# Redesigning a nanobody against a bacterial DUF2889 protein

A leucine lies on a strand of this bacterial DUF2889 domain-containing protein, a greasy spot among charged and polar neighbors. Our binder, a 118-residue nanobody, is modelled against it. Structures and outcomes here are all predictions, and experiments might show something different.

Target: MVTFQRTQVVGAEFLDEHTIRFNGIQEDHIYGMEISMKVRIDDGTILQIQGHMKRYTNFVCPQAISVLPKAVGLSLREAEWDKQVMREIGRKGCEHLAEIIIECGRCLDSAILSRDLARALKENPDLRQEEFLNSRKR

Starting binder: QVQLQESGGGLVQPGGSLRLSCIASGRIPSDDLIGWFRQVPGKERTFVSGINWGNGDPYYVNSVKGRFTISRDRAKNTVYLQMNSLKPEDTAVYYCAAIGFDYPYDYWGQGTQVTVSS

Predicted starting complex, target first:
């Protein structure tokens, strides 16, 4: 019998050739939280971030949202960026919000690859995914 | 809607200083990030520093912390980047940008050259 469940969802939208927006959600029986962040693809910099707490306890203070701007200027392409997010957002604010940011950041390269594959298939509908992936490992 | 014009670039020796200005035309929403990016030939634009237009909170990449200072003057609709202790690796074209959630596309200036050369 399942007595606790937590779900994380990451959506990515390309705004232009250089900018991606992540929408991340974490939902469980106690908390419902989401973030939206705009990221520059080229250097991985978080340019803007917003958060929303749909459900929380008294110990998950709404003031934790005010810590999110500390993520601006952090790069998802720098070494140990996830540890830096946990220090700046998690330890100083809310670990749930930091976890959502980290999951979004882990999706960056996959989101770019998915877009590039979709474009390649539009150019060549007979393209095999393995052929595409091998051509990018050079 | 928003147009940006950079100025203040030039040639400077290592250790020198420059002040960049970015004048905006039109209203800047209070939660926009007004930022500076730089581009070296053959590479993409990278973030240097930004400021939240409404509250004035500054942001910096690690490589410029302690050397660069961003500020804004709301009355003049202008953002400044004071660049001190300049190094040859700071050589680039510097672009001003207005970045917000409400825009379909971010707005960019035309760029100003900064050259740090011995």
């Amino acid at each position: 019998m399942v007595t606790f469940q937590r779900t994380q969802v990451v959506g990515a939208e390309f705004l232009d050739e250089h900018t991606i927006r992540f929408n991340g959600i974490q939902e469980d029986h106690i908390y419902g939280m989401e973030i939206s962040m705009k990221v520059r693809i080229d250097d991985g910099t978080i340019l803007q971030i917003q958060g929303h707490m749909k459900r929380y306890t008294n110990f998950v203070c709404p003031q934790a949202i005010s810590v999110l701007p500390k993520a601006v200027g952090l790069s998802l392409r720098e070494a140990e960026w996830d540890k830096q997010v946990m220090r700046e957002i998690g330890r100083k604010g809310c670990e749930h919000l930091a976890e959502i940011i980290i999951e979004c950041g882990r999706c960056l390269d996959s989101a770019i690859l998915s877009r590039d594959l979709a474009r390649a298939l539009k150019e060549n509908p007979d393209l095999r995914q393995e052929e595409f992936l091998n051509s990018r490992k050079r | 809607q928003v147009q940006l014009q950079e100025s203040g670039g030039g040639l400077v020796q290592p250790g020198g200083s420059l002040r960049l200005s970015c004048i905006a035309s039109g209203r800047i929403p209070s939660d926009d990030l007004i930022g500076w990016f730089r581009q070296v030939p053959g590479k993409e634009r990278t973030f240097v520093s930004g400021i939240n237009w409404g509250n004035g909170d500054p942001y910096y990449v690690n490589s410029v912390k302690g050397r660069f200072t961003i500020s804004r003057d709301r009355a003049k609709n202008t953002v400044y980047l004071q660049m001190n202790s300049l190094k040859p690796e700071d050589t680039a074209v510097y672009y001003c940008a207005a970045i917000g959630f409400d825009y379909p596309y971010d707005y960019w200036g035309q760029g100003t050259q900064v050259t740090v050369s011995s």

Numbering is sequential along each chain, not by antibody convention. That leucine, target Leu47, meets binder Leu33, Phe37, Phe47 and Ile99, while binder Asp106 forms a salt bridge with target Lys38. Each design modifies the baseline, the best binder so far.

## Gly100 to Asp and Phe101 to Tyr

Problem: What would you expect from these replacements in the binder's CDR3?

Solution: Expect much weaker binding. Gly100 makes a backbone hydrogen bond with target Lys38, and Phe101 rests on Ser36, Met37 and Gln48 through Gln50. The variant has no reliable pose, and either replacement could be responsible.

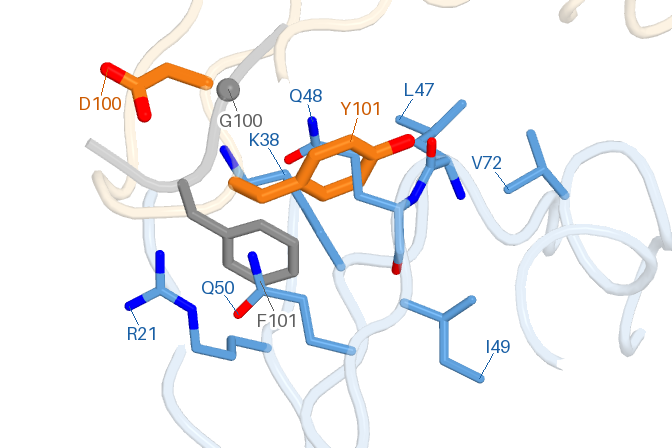
Gly100 to Asp and Phe101 to Tyr overlaid on the earlier pose near target Lys38 and Gln48, with old side chains gray, new ones orange and target residues blue. The close-ups each come from a single predicted structure, whose polar contacts are dashed; the discussion ignores those that don't recur across predictions.

## Gly100 to Trp

Problem: Is the predicted effect of Gly100 to Trp on affinity positive, negative or null?

Solution: Strongly negative, with no dependable pose. Glycine may let the backbone approach target Lys38 where an indole ring cannot fit.

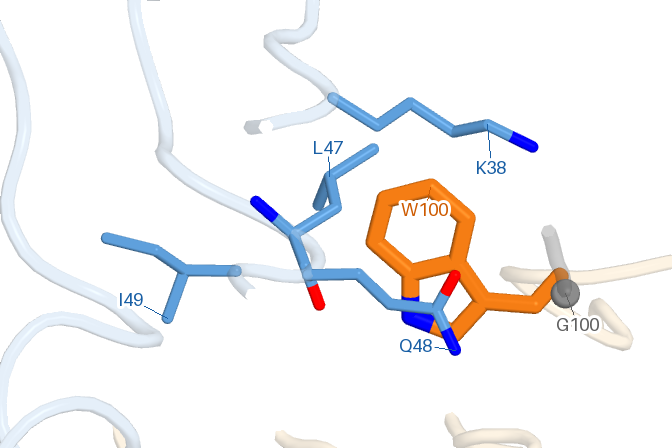
Gly100 to Trp overlaid on the earlier pose near target Lys38 and Leu47.

## Phe101 to Tyr

Problem: Were the binder to carry Phe101 to Tyr alone, how would it fare?

Solution: Far worse than the baseline, by prediction. One added hydroxyl on the ring beside target Ser36 and Gln50 leaves the pose uncertain. The contacts do not reveal why.

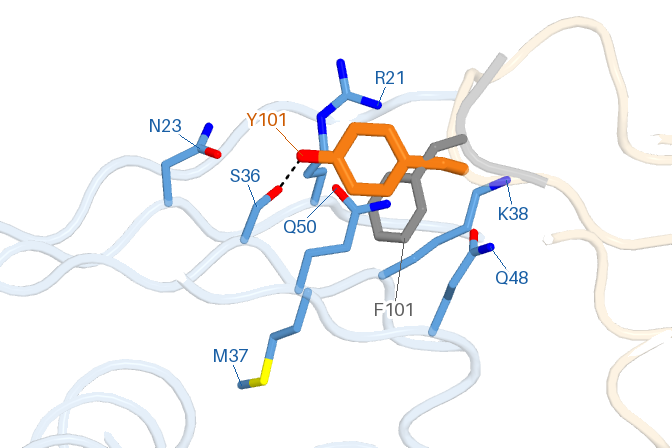
Phe101 to Tyr near target Ser36, Gln48 and Gln50.

## Ile99 to Arg

Problem: What would you expect from Ile99 to Arg in CDR3?

Solution: Expect much weaker binding. Ile99 leans on target Leu47 and makes a backbone hydrogen bond with Gln48. Arginine yields no convincing pose, plausibly because a long, charged chain suits that hydrophobic contact poorly.

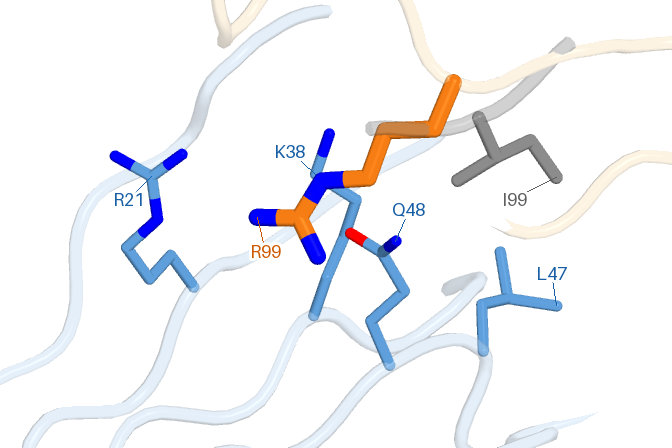
Ile99 to Arg overlaid on the earlier pose near target Lys38 and Leu47.

## Ile99 to Val

Problem: Does Ile99 to Val raise predicted affinity, lower it or leave it unchanged?

Solution: It lowers it sharply, leaving no trustworthy pose. Valine is hydrophobic but one carbon smaller, so the fit against target Leu47 may depend on reach too.

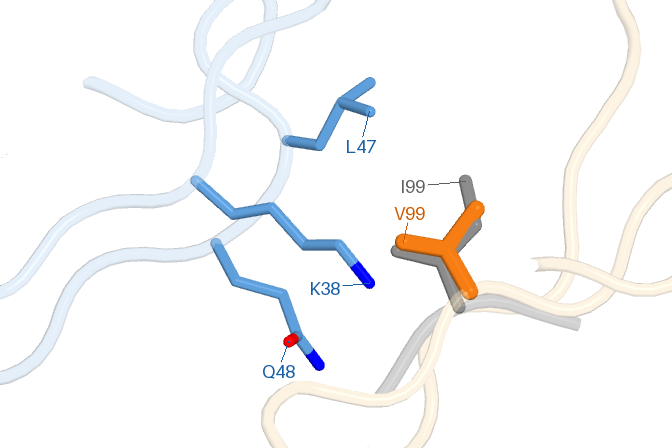
Ile99 to Val near target Leu47 and Gln48.

## Asp32 to Thr and Leu33 to Gly

Problem: With both CDR1 replacements, how would the binder compare with the baseline?

Solution: Far worse in the model, with an unresolved pose. Asp32 only grazes target Gln48, whereas Leu33 covers Leu47 and Val72. Losing that cover is a plausible cause, though the replacements are not separated.

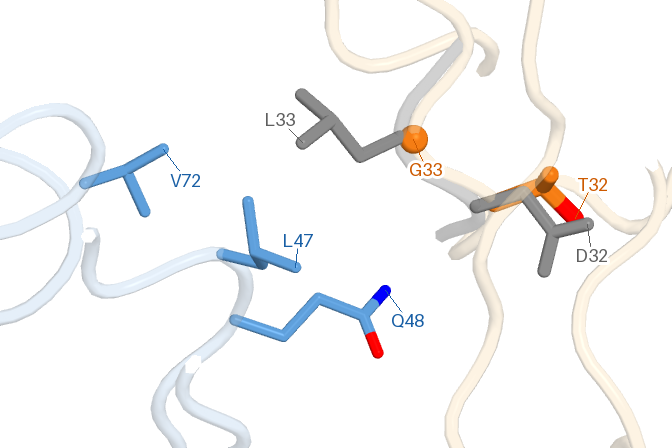
Asp32 to Thr and Leu33 to Gly overlaid on the earlier pose near target Leu47, Gln48 and Val72.

## Leu33 to Tyr

Problem: What would you expect from Leu33 to Tyr?

Solution: Expect much weaker binding, without a reliable pose. A rigid, polar-tipped ring may fit target Leu47 and Val72 less well than leucine's compact branch.

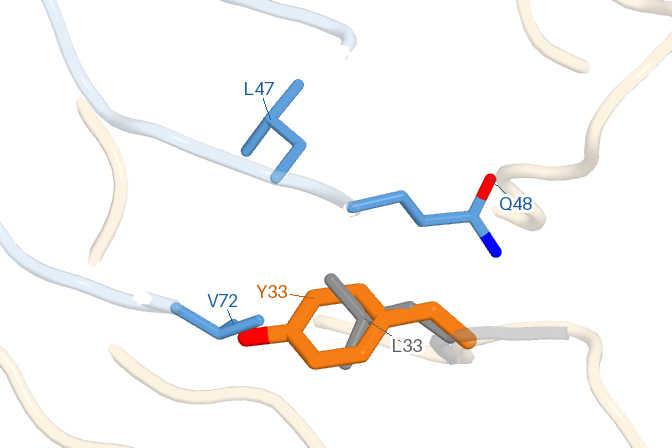
Leu33 to Tyr overlaid on the earlier pose near target Leu47 and Val72.

## Tyr103 to Arg

Problem: Is the predicted effect of Tyr103 to Arg in CDR3 positive, negative or null?

Solution: Positive, and Arg103 enters the baseline. Tyrosine has no lasting target contact, while arginine brushes Arg21 and Lys38. Such faint contacts between like charges do not explain the gain.

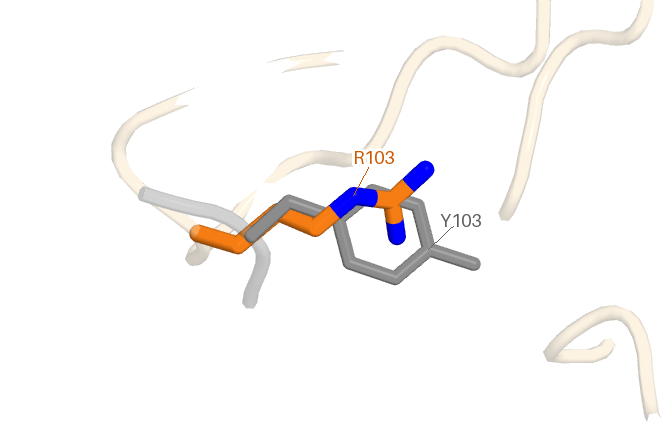
Tyr103 to Arg, with no target residue near enough to draw.

## Tyr59 to Thr and Ile99 to Asp

Problem: Were the binder to carry this pair, how would it fare?

Solution: Far worse than the new baseline, by prediction, with no settled pose. Tyr59 in CDR2 rests on target Val72, and Ile99 on Leu47. Smaller polar residues probably cover both poorly, but their shares are unknown.

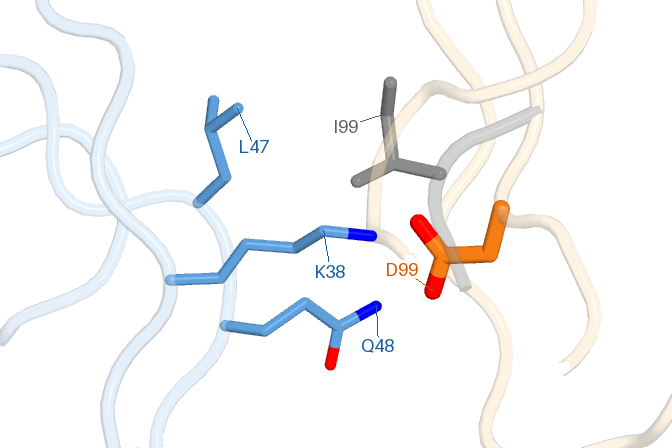
Ile99 to Asp overlaid on the earlier pose near target Leu47.

## Asp102 to Asn and Arg103 to Pro

Problem: What would you expect from these neighboring CDR3 replacements?

Solution: Expect much weaker binding. Asn102 skims target Arg21 as aspartate does, Pro103 loses arginine's light contacts, and binder Asp106 now lies near the like-charged target Asp16. Lost charges or a proline-constrained loop could contribute.

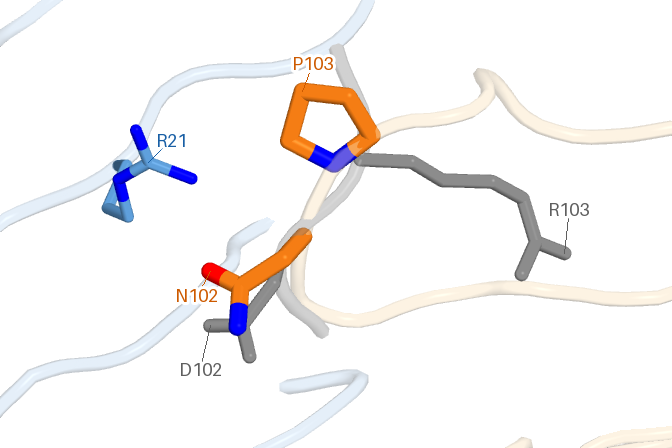
Asp102 to Asn and Arg103 to Pro near target Arg21.

## Asp31 to Thr and Phe101 to Tyr

Problem: Is the predicted effect of this CDR1 and CDR3 pair positive, negative or null?

Solution: Positive, and both join Arg103 in the baseline. Thr31 keeps the backbone hydrogen bond with target Gln48. Tyr101 keeps one that Phe101 makes with Arg21 in the preceding baseline, and still rests on Gln48 and Gln50, though no longer on Ser36 or Ile49. Binder Arg103 gains a backbone hydrogen bond with Lys38.

Neither replacement can claim the credit alone. Tyr101 fares badly in the starting binder, so its effect apparently depends on context.

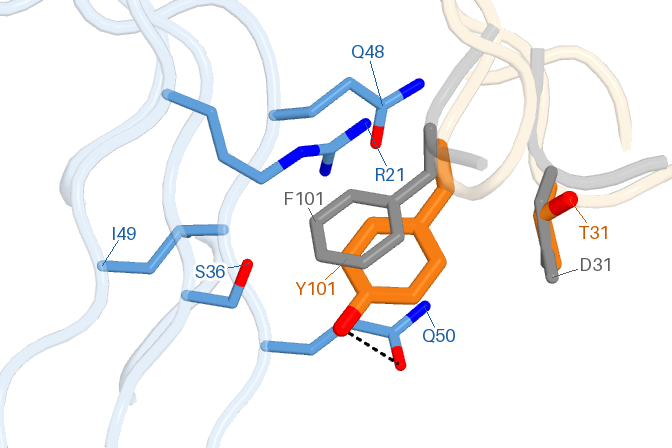
Asp31 to Thr and Phe101 to Tyr near target Arg21, Gln48 and Gln50.

## Asn52 to Arg and Tyr101 to Phe

Problem: With Arg52 in CDR2 and Phe101 restored, how would the binder fare?

Solution: Far worse than the baseline in the model, with no dependable pose. Asn52 has no persistent target contact, while Tyr101 engages Arg21, Gln48 and Gln50. Earlier baselines accommodate Phe101, casting suspicion on the bulky arginine without isolating it.

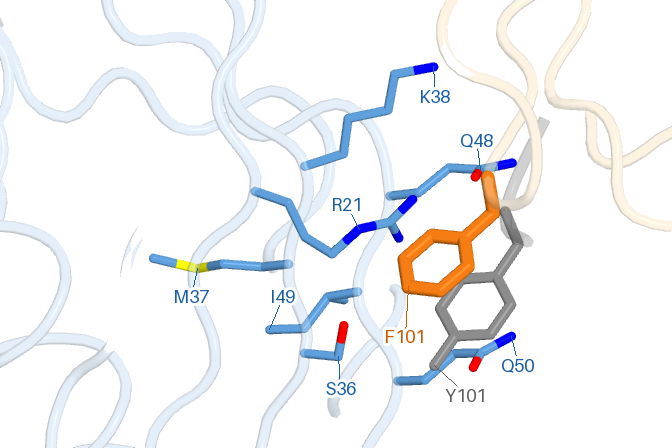
Tyr101 to Phe near target Arg21, Gln48 and Gln50.

## Pro104 to Tyr

Problem: What would you expect from Pro104 to Tyr in CDR3?

Solution: Expect much weaker binding and an uncertain pose. Proline only grazes target Leu15, so its value may lie in shaping the loop.

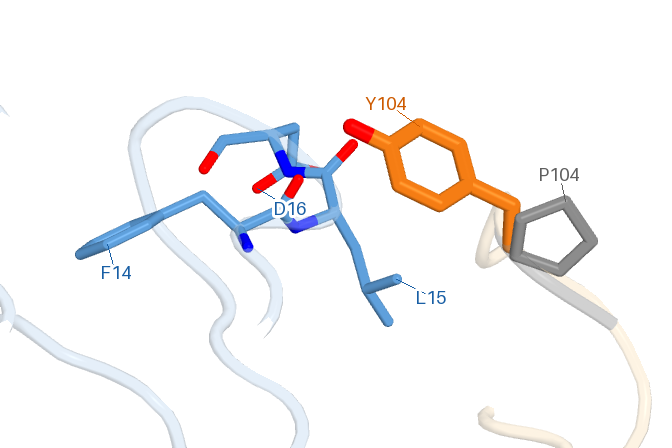
Pro104 to Tyr overlaid on the earlier pose near target Leu15.

## Tyr105 to Gly

Problem: Is the predicted effect of Tyr105 to Gly in CDR3 positive, negative or null?

Solution: Strongly negative. Tyrosine has no stable target contact, and glycine brushes Asp16. Contacts even appear elsewhere: binder Ile99 touches Lys38, Tyr101 makes a backbone hydrogen bond with Gln48, and Asp102 forms a salt bridge with Arg21. These do not explain the loss; perhaps the ring supports the loop.

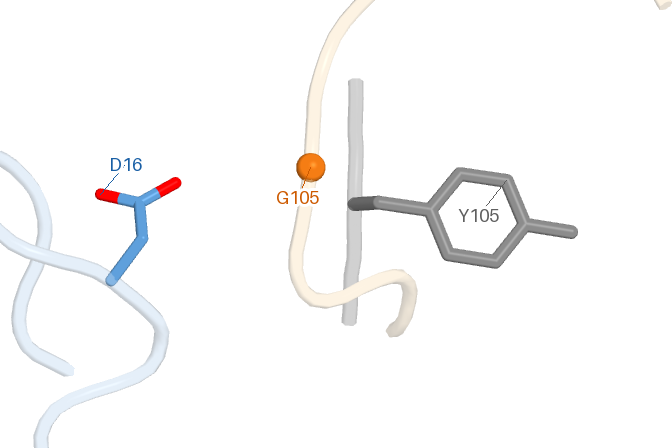
Tyr105 to Gly near target Asp16.

## Asp102 to Trp

Problem: Were the binder to carry Asp102 to Trp, how would it fare?

Solution: Far worse than the baseline, by prediction, with no convincing pose. Aspartate lightly touches target Arg21, and tryptophan may be too bulky or lack a useful negative charge.

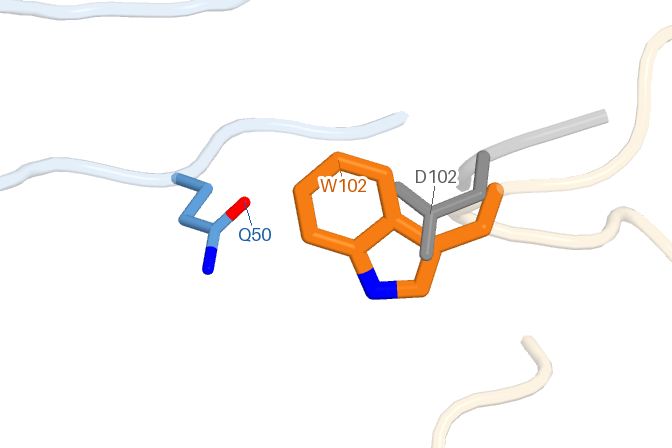
Asp102 to Trp near target Gln50.

## Tyr101 to Ile

Problem: What would you expect from Tyr101 to Ile?

Solution: Expect roughly unchanged binding, so Tyr101 stays. Isoleucine preserves the backbone hydrogen bond with target Arg21 and the packing against Gln48 and Gln50. An aromatic ring seems dispensable in this baseline.

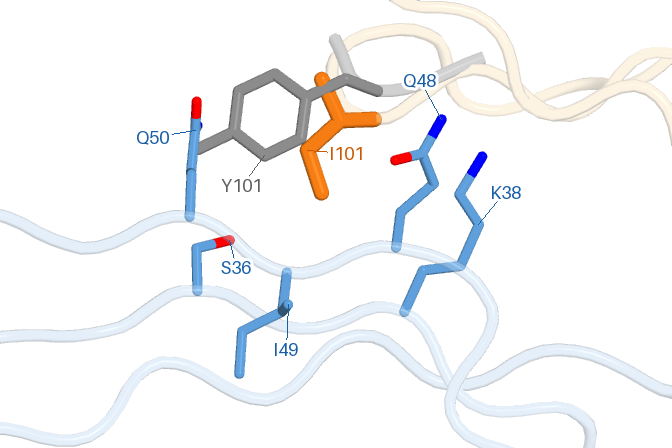
Tyr101 to Ile near target Gln48 and Gln50.

## Asp102 to Asn and Tyr105 to Arg

Problem: Is the predicted effect of this CDR3 pair positive, negative or null?

Solution: Strongly negative. Position 102 still skims target Arg21, and position 105 still lacks lasting contact, so the contacts offer no explanation. Either lost charge or lost loop support might matter.

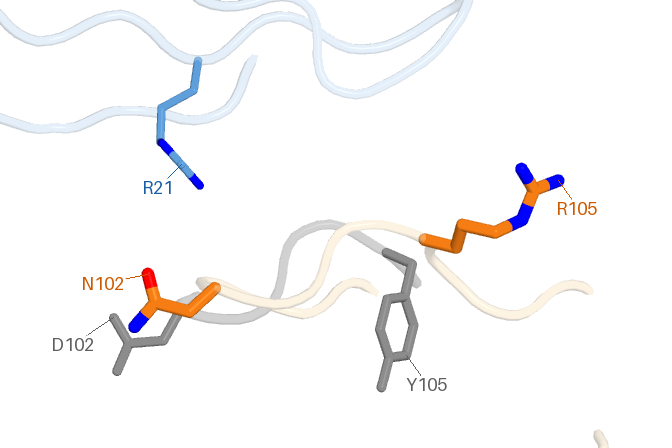
Asp102 to Asn and Tyr105 to Arg near target Arg21.

## The resulting binder

The best design carries Asp31 to Thr, Phe101 to Tyr and Tyr103 to Arg. It is predicted to bind far better than the start, with moderate confidence in its interface.

Final binder: QVQLQESGGGLVQPGGSLRLSCIASGRIPSTDLIGWFRQVPGKERTFVSGINWGNGDPYYVNSVKGRFTISRDRAKNTVYLQMNSLKPEDTAVYYCAAIGYDRPYDYWGQGTQVTVSS

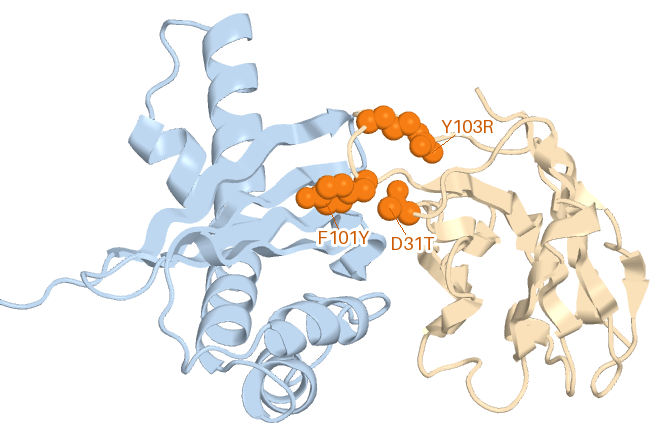
The final complex, with the target pale blue, the binder pale orange and changed side chains as orange spheres.

## What this target wants

The predictions favor closely fitted hydrophobic cover for target Leu47 and Val72, supplied by binder Leu33, Ile99 and Tyr59. Framework Phe37 and Phe47 also meet Leu47, although neither is varied here.

Around that patch, the model favors backbone hydrogen bonds: binder Thr31 and Ile99 with target Gln48, Gly100 and Arg103 with Lys38, and Tyr101 with Arg21. Binder Asp106 retains its salt bridge with Lys38. Alongside Thr31 and Arg103, position 101 accepts tyrosine or isoleucine against target Gln48 and Gln50.

The predictions disfavor charge or a shorter chain at binder position 99, tyrosine at 33 and bulk at 100. They also favor keeping Asp102, Pro104 and Tyr105, which hardly meet the target yet may hold CDR3 in shape.